# Design review: an antibody Fv against a DUF1797 family protein

The target was a DUF1797 family protein from *Limosilactobacillus*.

Target sequence: MKESELLVIIRRLIAMQNNDSRDRQKRTFKKFGIPLCDVTYIHSREEFIFVRYRPYERFRFDDIDLVAIEVFNCLYDLENTF

Starting Fv, numbered sequentially along each chain: VH: QVQLQESGPGLVKPSETLSLTCTVSGFSVSSGVWHWVRQAPGKGLEWLGVIYHRGRTYYNTPFTSRLTISVDTSKNQFSLKLSSVTAADTAVYYCARSSEFAFAHWGQGTLVTVSS VL: EIVLTQSPDFQSVTPKEKVTITCRASQSPNTVDHWYQQKPDQSPKLLIKHASELESGIPSRFSGSGSGTDFTLTINSLEAEDAATYYCQQMGVSSSTFGQGTKLEIK

Computed backbone of the complex, before any changes:
């Protein structure tokens, strides 16, 4: 059974939080080979930085759920669907 | 140590608006994901809706025309308004915060009775 | 619309026995799955998140499994304090649904 796309996103973000080998952990999210956003976790500040590429937007989040929502929307275009 | 506490009138007349506030301690309301859930006496849990930091709300389908969830950052609170209530809206109302999309933090719940 | 159906609705169980509660979704949604315990006059308490991850502070006799439309909560050696109502939940970006609940009583 294929895991839910939301769970996959959550697991990737948790993995960034758990990998403290460097202060900053960065992950780029793609759809059909096209980069759409990236997320950076900063261990020293315990915060995420989310960057959407089209249109360009940048947000800081303390809460993993907010980051997951932005990544999910970016990959699945929920805000633009009828 | 996130703590949530519901407050509001325990009795509301039919056709009026039920209004509840959840006060958040130990965490900024502007940085979280906030839910309302209710439970009619002797019944199961019913999810009502969520508000995200960008002010985006999603409501359970039966409530889309009657429910408003909002945030007041100056008071570190979020709120629920449910219009045109009937006896069917009598329930214990809980506020909750999700983390990793799970509800790990709940308020104590407050009973709201809809009665003439 | 997604409906979560739990089985059984009610069960009376002998201490130290194994209990299994199932949750079936009407559709295979793009959600994550959780289990909650609720005792009378108390708020629900998160037991299992993401189908199988035990929440901090929850005894190891509780476990969860499953994916897609079928999820299971198992209590491997029931204790008297486990008498409660149990709910499954599916939580997505824009929606959530709870099962109707399973009440466990101790014989």
């Amino acid at each position: 059974m294929k895991e839910s796309e939301l769970l996959v996103i959550i697991r990737r973000l948790i993995a960034m939080q758990n990998n403290d080998s460097r202060d900053r952990q960065k992950r780029t999210f793609k759809k059909f080979g096209i980069p759409l956003c990236d997320v950076t976790y900063i261990h020293s500040r315990e915060e995420f930085i989310f960057v959407r590429y089209r249109p360009y937007e940048r947000f800081r989040f303390d809460d993993i759920d907010l980051v997951a929502i932005e990544v999910f929307n970016c990959l699945y275009d929920l805000e633009n669907t009828f | 140590q996130v703590q949530l506490q519901e407050s509001g009138p325990g009795l509301v007349k039919p056709s009026e608006t039920l209004s509840l506030t959840c006060t958040v301690s130990g965490f900024s309301v502007s940085s979280g994901v906030w839910h309302w859930v209710r439970q009619a006496p002797g019944k199961g849990l019913e999810w009502l809706g969520v508000i995200y930091h960008r002010g985006r709300t999603y409501y359970n389908t039966p409530f889309t025309s009657r429910l408003t969830i909002s945030v007041d950052t100056s008071k570190n609170q979020f709120s629920l308004k449910l219009s045109s209530v009937t006896a069917a809206d009598t329930a214990v109302y809980y506020c909750a915060r999700s983390s990793e999309f799970a509800f790990a933090h709940w308020g104590q719940g407050t009973l709201v009775t809809v009665s003439s | 619309e997604i409906v979560l159906t739990q089985s059984p609705d009610f069960q009376s169980v002998t201490p130290k026995e194994k209990v299994t509660i199932t949750c079936r979704a009407s559709q295979s949604p793009n959600t994550v799955d959780h289990w909650y315990q609720q005792k009378p006059d108390q708020s629900p308490k998160l037991l299992i998140k993401h189908a199988s991850e035990l929440e901090s502070g929850i005894p190891s006799r509780f476990s969860g499994s499953g994916s897609g439309t079928d999820f299971t909560l198992t209590i491997n050696s029931l204790e008297a304090e486990d008498a409660a109502t149990y709910y499954c939940q599916q939580m997505g970006v824009s929606s959530s649904t709870f099962g109707q609940g399973t009440k466990l009583e101790i014989k």

All structures and effects on binding described here were computational predictions, not measurements.

## Heavy-chain Ser31Lys/Phe101Asp

Heavy-chain Ser31, in CDR-H1, grazed target Asp62, Asp63 and Leu66. Phe101, in CDR-H3, lay against target Leu6, Ile10, Asp65, Ala68 and Ile69, with a backbone hydrogen bond to Asp65. Taken together, the mutations appeared to strongly disfavor predicted binding.

The mutant could not be placed reliably on the target. A carboxylate among hydrophobic residues and beside target Asp65 was a plausible cause, although this pair could not separate the two effects.

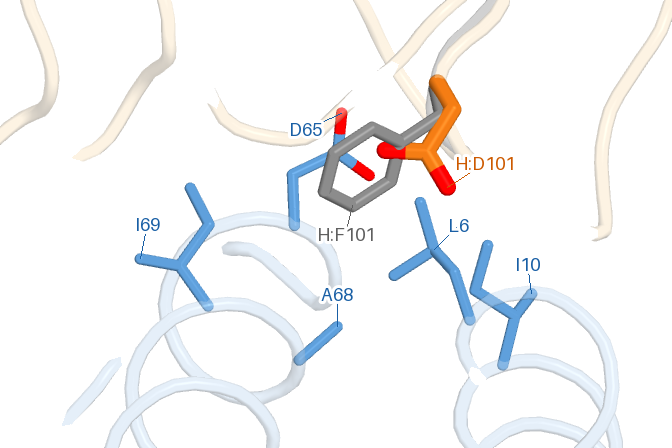
Heavy-chain Phe101Asp laid onto the parent's pose, with the old side chain gray, the new one orange, and target Leu6, Ile10, Asp65, Ala68 and Ile69 blue. Dashes in these pictures mark polar contacts in a single prediction; the text goes by what most predictions agree on, which may be fewer bonds.

## Heavy-chain Phe101Leu

Leucine replaced the same heavy-chain ring, which rested among target Leu6, Ile10 and Ile69. The modelled interface after this mutation was far less stable, and the starting design remained the parent.

Again no dependable binding mode emerged. Hydrophobicity alone seemed insufficient, perhaps because a smaller, branched side chain could not reproduce the ring's broad, flat surface.

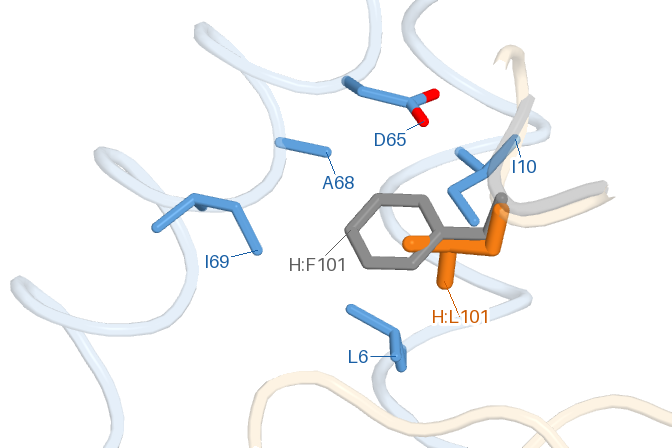
Heavy-chain Phe101Leu with target Leu6, Ile10, Asp65, Ala68 and Ile69.

## Heavy-chain Ser98Thr

Heavy-chain Ser98, in CDR-H3, hydrogen-bonded to target Asp65. For binding to the target, Ser98Thr was predicted to be beneficial, and this mutant became the parent.

Threonine kept the bond, while heavy-chain Phe101 lost its packing against target Ala68. The contacts did not explain the gain, though threonine's branching may have held the hydroxyl more steadily.

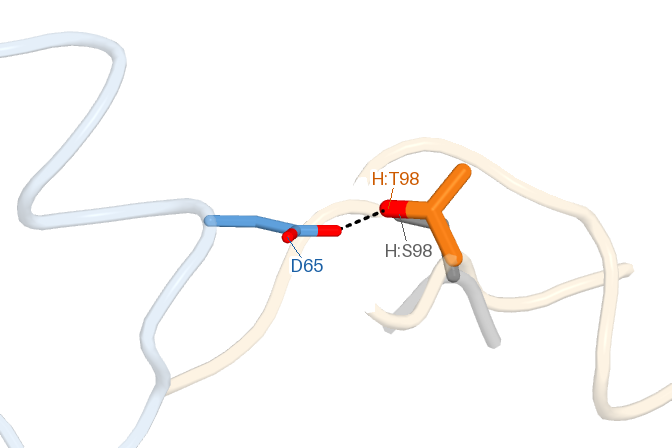
Heavy-chain Ser98Thr beside target Asp65.

## Heavy-chain Phe27Ala

Heavy-chain Phe27, in CDR-H1, made only glancing contact with target Asp62 and Asp63. Phe27Ala was flagged as probably tighter than the parent in the predictions, and was carried forward with Ser98Thr.

Alanine made no persistent contact with the target. Any benefit was presumably indirect, perhaps from letting the loop settle differently without the bulky ring.

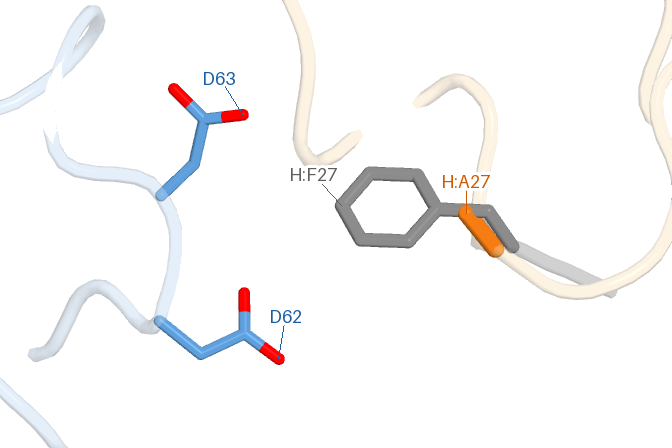
Heavy-chain Phe27Ala near target Asp62 and Asp63.

## Light-chain Thr31Gln

Light-chain Thr31, in CDR-L1, hydrogen-bonded through its backbone to target Ser4. Taken on its own, Thr31Gln appeared neutral for predicted binding and was not adopted.

Glutamine made the same bond, as was reasonable for an interaction that did not use the side chain.

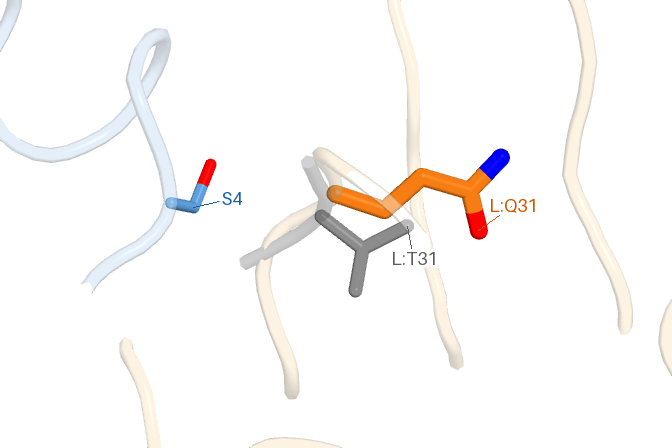
Light-chain Thr31Gln beside target Ser4.

## Heavy-chain Phe101Tyr

This mutation added a hydroxyl to the heavy-chain ring that now contacted target Leu6, Ile10 and Asp65. The modelled interface was plausibly as stable as before, and the parent was retained.

Tyrosine preserved the packing and backbone hydrogen bond, and added a bond to the backbone of target Asp65. Heavy-chain Tyr52, His53 and Arg54 also gained contact with target Phe82. Keeping the ring seemed to be what mattered, since these additions brought no clear advantage.

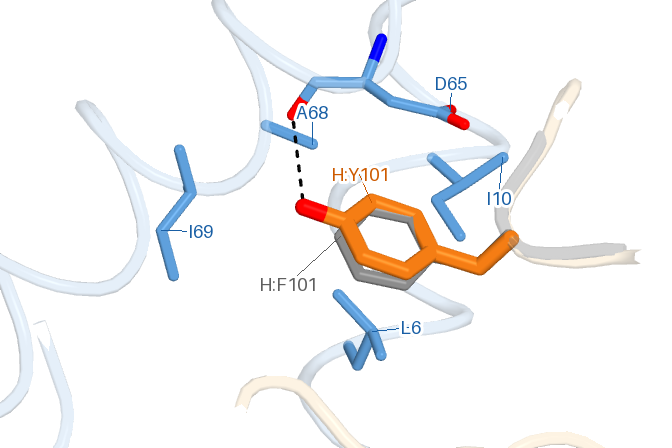
Heavy-chain Phe101Tyr among target Leu6, Ile10, Asp65, Ala68 and Ile69.

## Light-chain Val93Tyr

Light-chain Val93, in CDR-L3, sat against target Leu6, Ile69 and Phe72. For predicted binding, Val93Tyr was harmful, and it was dropped.

Tyrosine kept target Ile69 and Phe72 and reached Leu78 and Phe82, but left Leu6. Heavy-chain Arg56 and Tyr58 also met target Phe82, while light-chain Asn30 lost its hydrogen bonds to target Glu5. The larger ring may have gained contact near the target's C-terminus at the expense of the fit near its N-terminus.

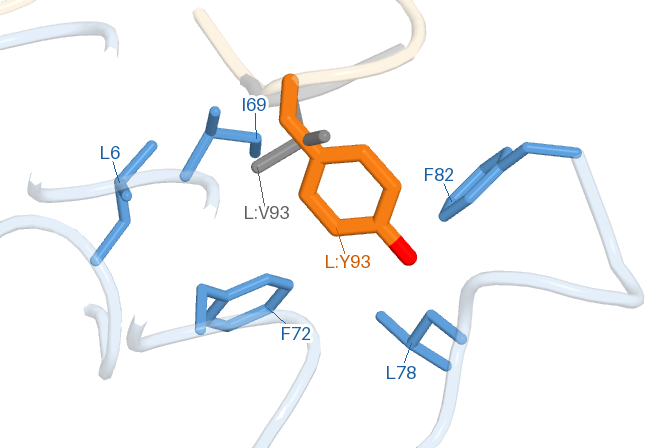
Light-chain Val93Tyr with target Leu6, Ile69, Phe72, Leu78 and Phe82.

## Heavy-chain Phe101Arg/light-chain His50Trp

Heavy-chain Phe101 contacted target Leu6, Ile10 and Asp65, while light-chain His50, in CDR-L2, leaned on target Leu7. The pair was predicted to bind far more loosely than the parent and was set aside.

No reliable complex emerged. Arginine might have paired with target Asp65, but its charge probably suited the hydrophobic surroundings poorly. The tryptophan's share of the loss was unknown.

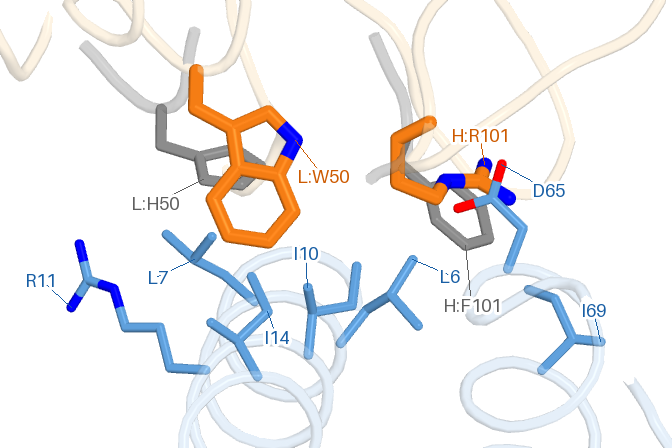
Heavy-chain Phe101Arg and light-chain His50Trp with target Leu6, Leu7, Ile10, Arg11, Ile14, Asp65 and Ile69.

## Heavy-chain Tyr52Phe/Phe101Tyr

Heavy-chain Tyr52, in CDR-H2, rested on target Ile69, and heavy-chain Phe101 on target Leu6, Ile10 and Asp65. Taken together, the mutations appeared to weaken computed binding greatly, so the parent stood.

Phe52 still touched target Ile69 and Tyr101 repeated its earlier contacts, but heavy-chain His53 lost its packing against target Glu70. Because Phe101Tyr alone had been neutral, suspicion fell on removing the Tyr52 hydroxyl, by itself or in this combination. The contacts did not account for so large a loss.

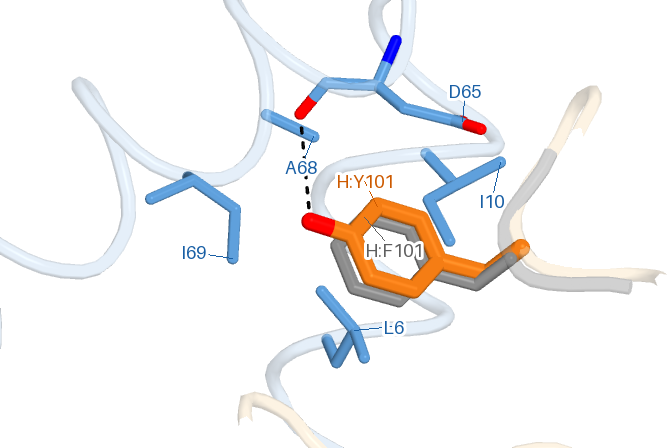
Heavy-chain Phe101Tyr in the double mutant, with target Leu6, Ile10, Asp65, Ala68 and Ile69.

## Heavy-chain Phe101Leu on the Phe27Ala/Ser98Thr parent

Leucine again replaced the heavy-chain ring beside target Leu6, Ile10 and Asp65, now in the updated parent. The predicted interface was much less stable, and the mutant was discarded.

Leucine kept the backbone hydrogen bond and touched target Leu6 and Ile10, but no longer packed against Asp65. The Fv shifted, with CDR-H2 giving up packing on target Phe59, Phe61 and Glu70 and gaining it on Ile69, Thr81 and Phe82. The ring may therefore have helped position the whole Fv.

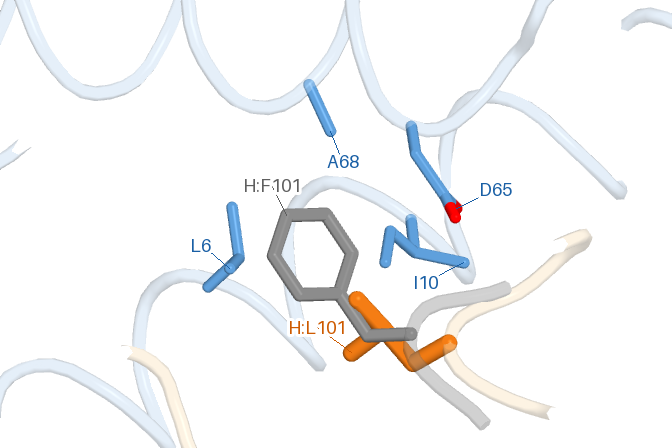
Heavy-chain Phe101Leu with target Leu6, Ile10, Asp65 and Ala68.

## Heavy-chain Gly32Ser/Phe101Leu

Heavy-chain Gly32, in CDR-H1, brushed target Asp63 and Leu66, while heavy-chain Phe101 covered target Leu6, Ile10 and Asp65. For predicted binding, the pair was very harmful, and neither mutation was kept.

Ser32 hydrogen-bonded to target Asp63, but Leu101 again lacked packing against target Asp65, and light-chain Val93 lost target Ile69. The new bond evidently did not make up for a leucine that was already damaging alone.

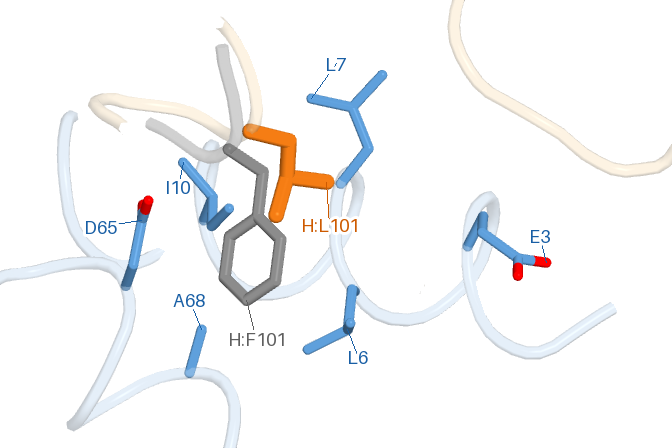
Heavy-chain Phe101Leu in the double mutant, with target Glu3, Leu6, Leu7, Ile10, Asp65 and Ala68.

## Heavy-chain His53Leu/Phe101Arg

Heavy-chain His53, in CDR-H2, lay against target Phe61, Leu66 and Glu70 and hydrogen-bonded to that glutamate. Heavy-chain Phe101 occupied its site by target Leu6, Ile10 and Asp65. The mutant was flagged as far looser in predicted binding than the parent, which stayed in place.

It had no trustworthy placement on the target. This echoed the other Arg101 mutant, but arginine was never tested alone, and losing histidine's hydrogen bond could also have contributed.

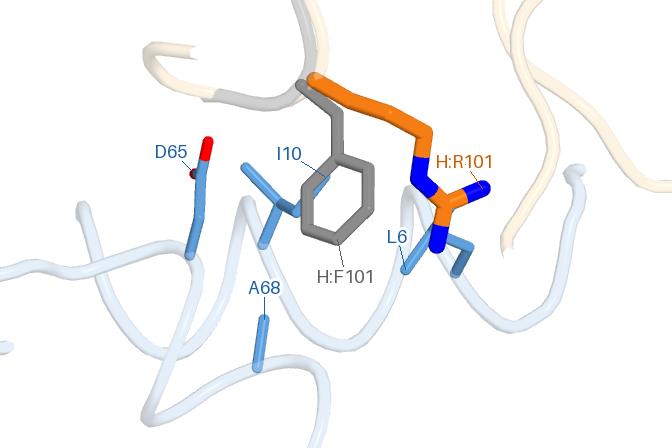
Heavy-chain Phe101Arg laid onto the parent's pose, with target Leu6, Ile10, Asp65 and Ala68.

## Heavy-chain His53Thr/Thr98Tyr

Both heavy-chain residues hydrogen-bonded to target carboxylates, His53 to Glu70 and Thr98 to Asp65. Taken as a pair, the mutations appeared to disfavor modelled binding severely and were rejected.

The complex could not be modelled with confidence. Threonine may have been too short to reach target Glu70, or tyrosine too large for a site that had accepted serine and threonine. Neither effect was isolated.

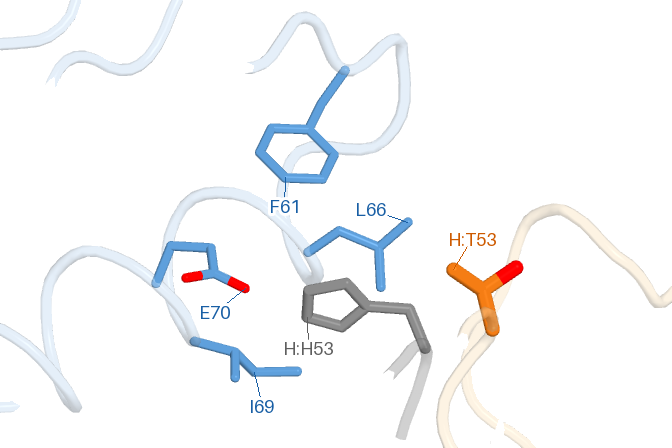
Heavy-chain His53Thr with target Phe61, Leu66, Ile69 and Glu70.

## Light-chain Thr31Gln/Val32Leu

In CDR-L1, light-chain Thr31 made its backbone bond to target Ser4, and neighboring Val32 touched target Leu7. The computed interface after these mutations was plausibly more stable, and the mutant became the parent.

Leu32 reached target Leu6 as well as Leu7. Gln31 only skimmed target Ser4, and light-chain Asn30 took over the backbone bond while losing contacts with target Glu5 and Phe72. Light-chain framework Ser67 met target Met1. Since Thr31Gln alone had been neutral, leucine's longer hydrophobic reach was the likelier cause, though the mutations may have cooperated.

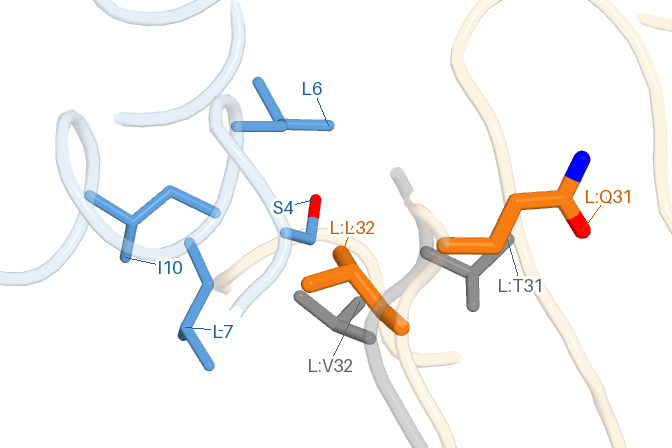
Light-chain Thr31Gln/Val32Leu with target Ser4, Leu6, Leu7 and Ile10.

## Heavy-chain Gly32Trp

Tryptophan replaced the heavy-chain glycine that lightly touched target Asp63 and Leu66. For binding, Gly32Trp was predicted to be very harmful, and it was not kept.

The indole lay against target Asp63, but heavy-chain Ser31 lost a hydrogen bond to target Asp62, and heavy-chain Val33 lost packing against target Asp65. Light-chain Asn30 also lost its bond to target Ser4. The added bulk probably pushed neighboring residues away from their partners.

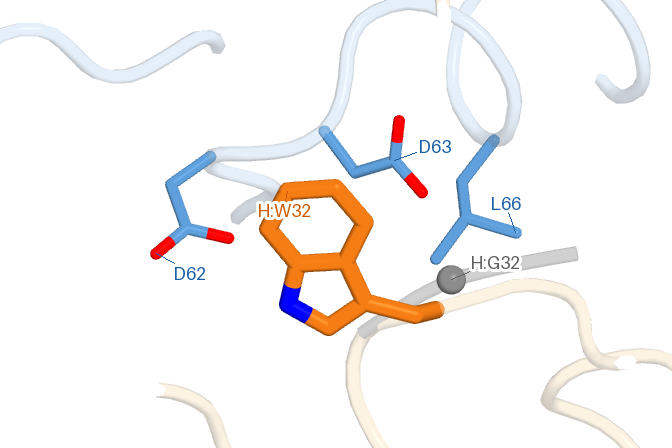
Heavy-chain Gly32Trp near target Asp62, Asp63 and Leu66.

## Heavy-chain Gly32Lys

Lysine put a positive charge at the same heavy-chain glycine, close to target Asp63 and Leu66. The prediction flagged Gly32Lys as probably looser than the parent, which was retained.

Lysine formed a salt bridge with target Asp62 and packed against Asp63. However, heavy-chain Arg97 lost its salt bridge to target Asp63, and heavy-chain Ser31 and Val33 lost the same contacts as with tryptophan. The new charge seemed to compete for aspartates that already had partners.

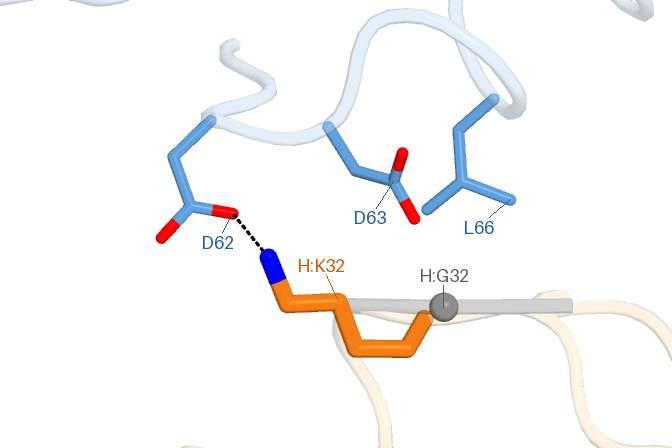
Heavy-chain Gly32Lys near target Asp62, Asp63 and Leu66.

## Heavy-chain Phe27Ala/Ser98Thr with light-chain Thr31Gln/Val32Leu

The best design carried these four mutations. Its predicted binding was far better than that of the starting Fv, and its interface was modelled with confidence.

Final sequence: VH: QVQLQESGPGLVKPSETLSLTCTVSGASVSSGVWHWVRQAPGKGLEWLGVIYHRGRTYYNTPFTSRLTISVDTSKNQFSLKLSSVTAADTAVYYCARTSEFAFAHWGQGTLVTVSS VL: EIVLTQSPDFQSVTPKEKVTITCRASQSPNQLDHWYQQKPDQSPKLLIKHASELESGIPSRFSGSGSGTDFTLTINSLEAEDAATYYCQQMGVSSSTFGQGTKLEIK

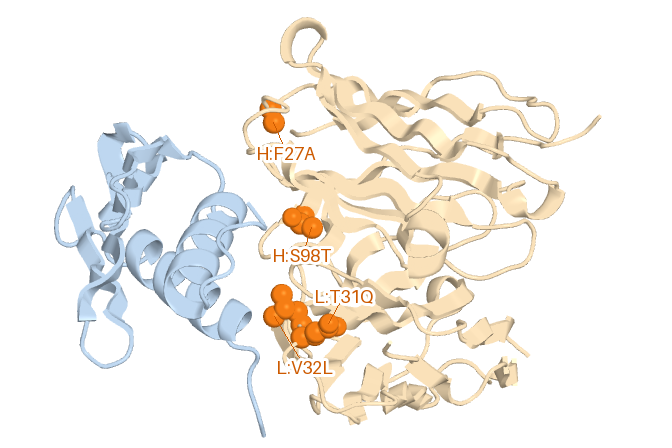
The whole final complex, with the target pale blue, the Fv pale orange, and side chains that differ from the start as orange spheres.

## What the predictions favored

The predictions favored an aromatic ring at heavy-chain 101, phenylalanine or tyrosine, against target Leu6, Ile10 and Asp65. That aspartate also took backbone hydrogen bonds from heavy-chain residues 99 to 101 and suited a small hydroxyl side chain at heavy-chain 98, preferably threonine.

Around this center, the best design retained heavy-chain Tyr52 on target Ile69 and heavy-chain His53 on target Phe61, Leu66 and Glu70. Salt bridges joined heavy-chain Arg54 to target Glu57 and Glu70, heavy-chain Arg97 to target Asp63, and light-chain Glu53 to target Arg11, although those charged residues were never mutated. Aliphatic side chains suited the light-chain hydrophobic contacts: Leu32, alongside Gln31, on target Leu6 and Leu7, and Val93 on target Ile69 and Phe72. Small residues were preferred in CDR-H1, with alanine at heavy-chain 27 and glycine at 32.

The predictions argued against nonaromatic residues at heavy-chain 101, large ones at heavy-chain 32, tyrosine at light-chain 93, and heavy-chain Tyr52Phe, at least alongside Tyr101. A new contact did not ensure better predicted binding, particularly when it displaced established ones.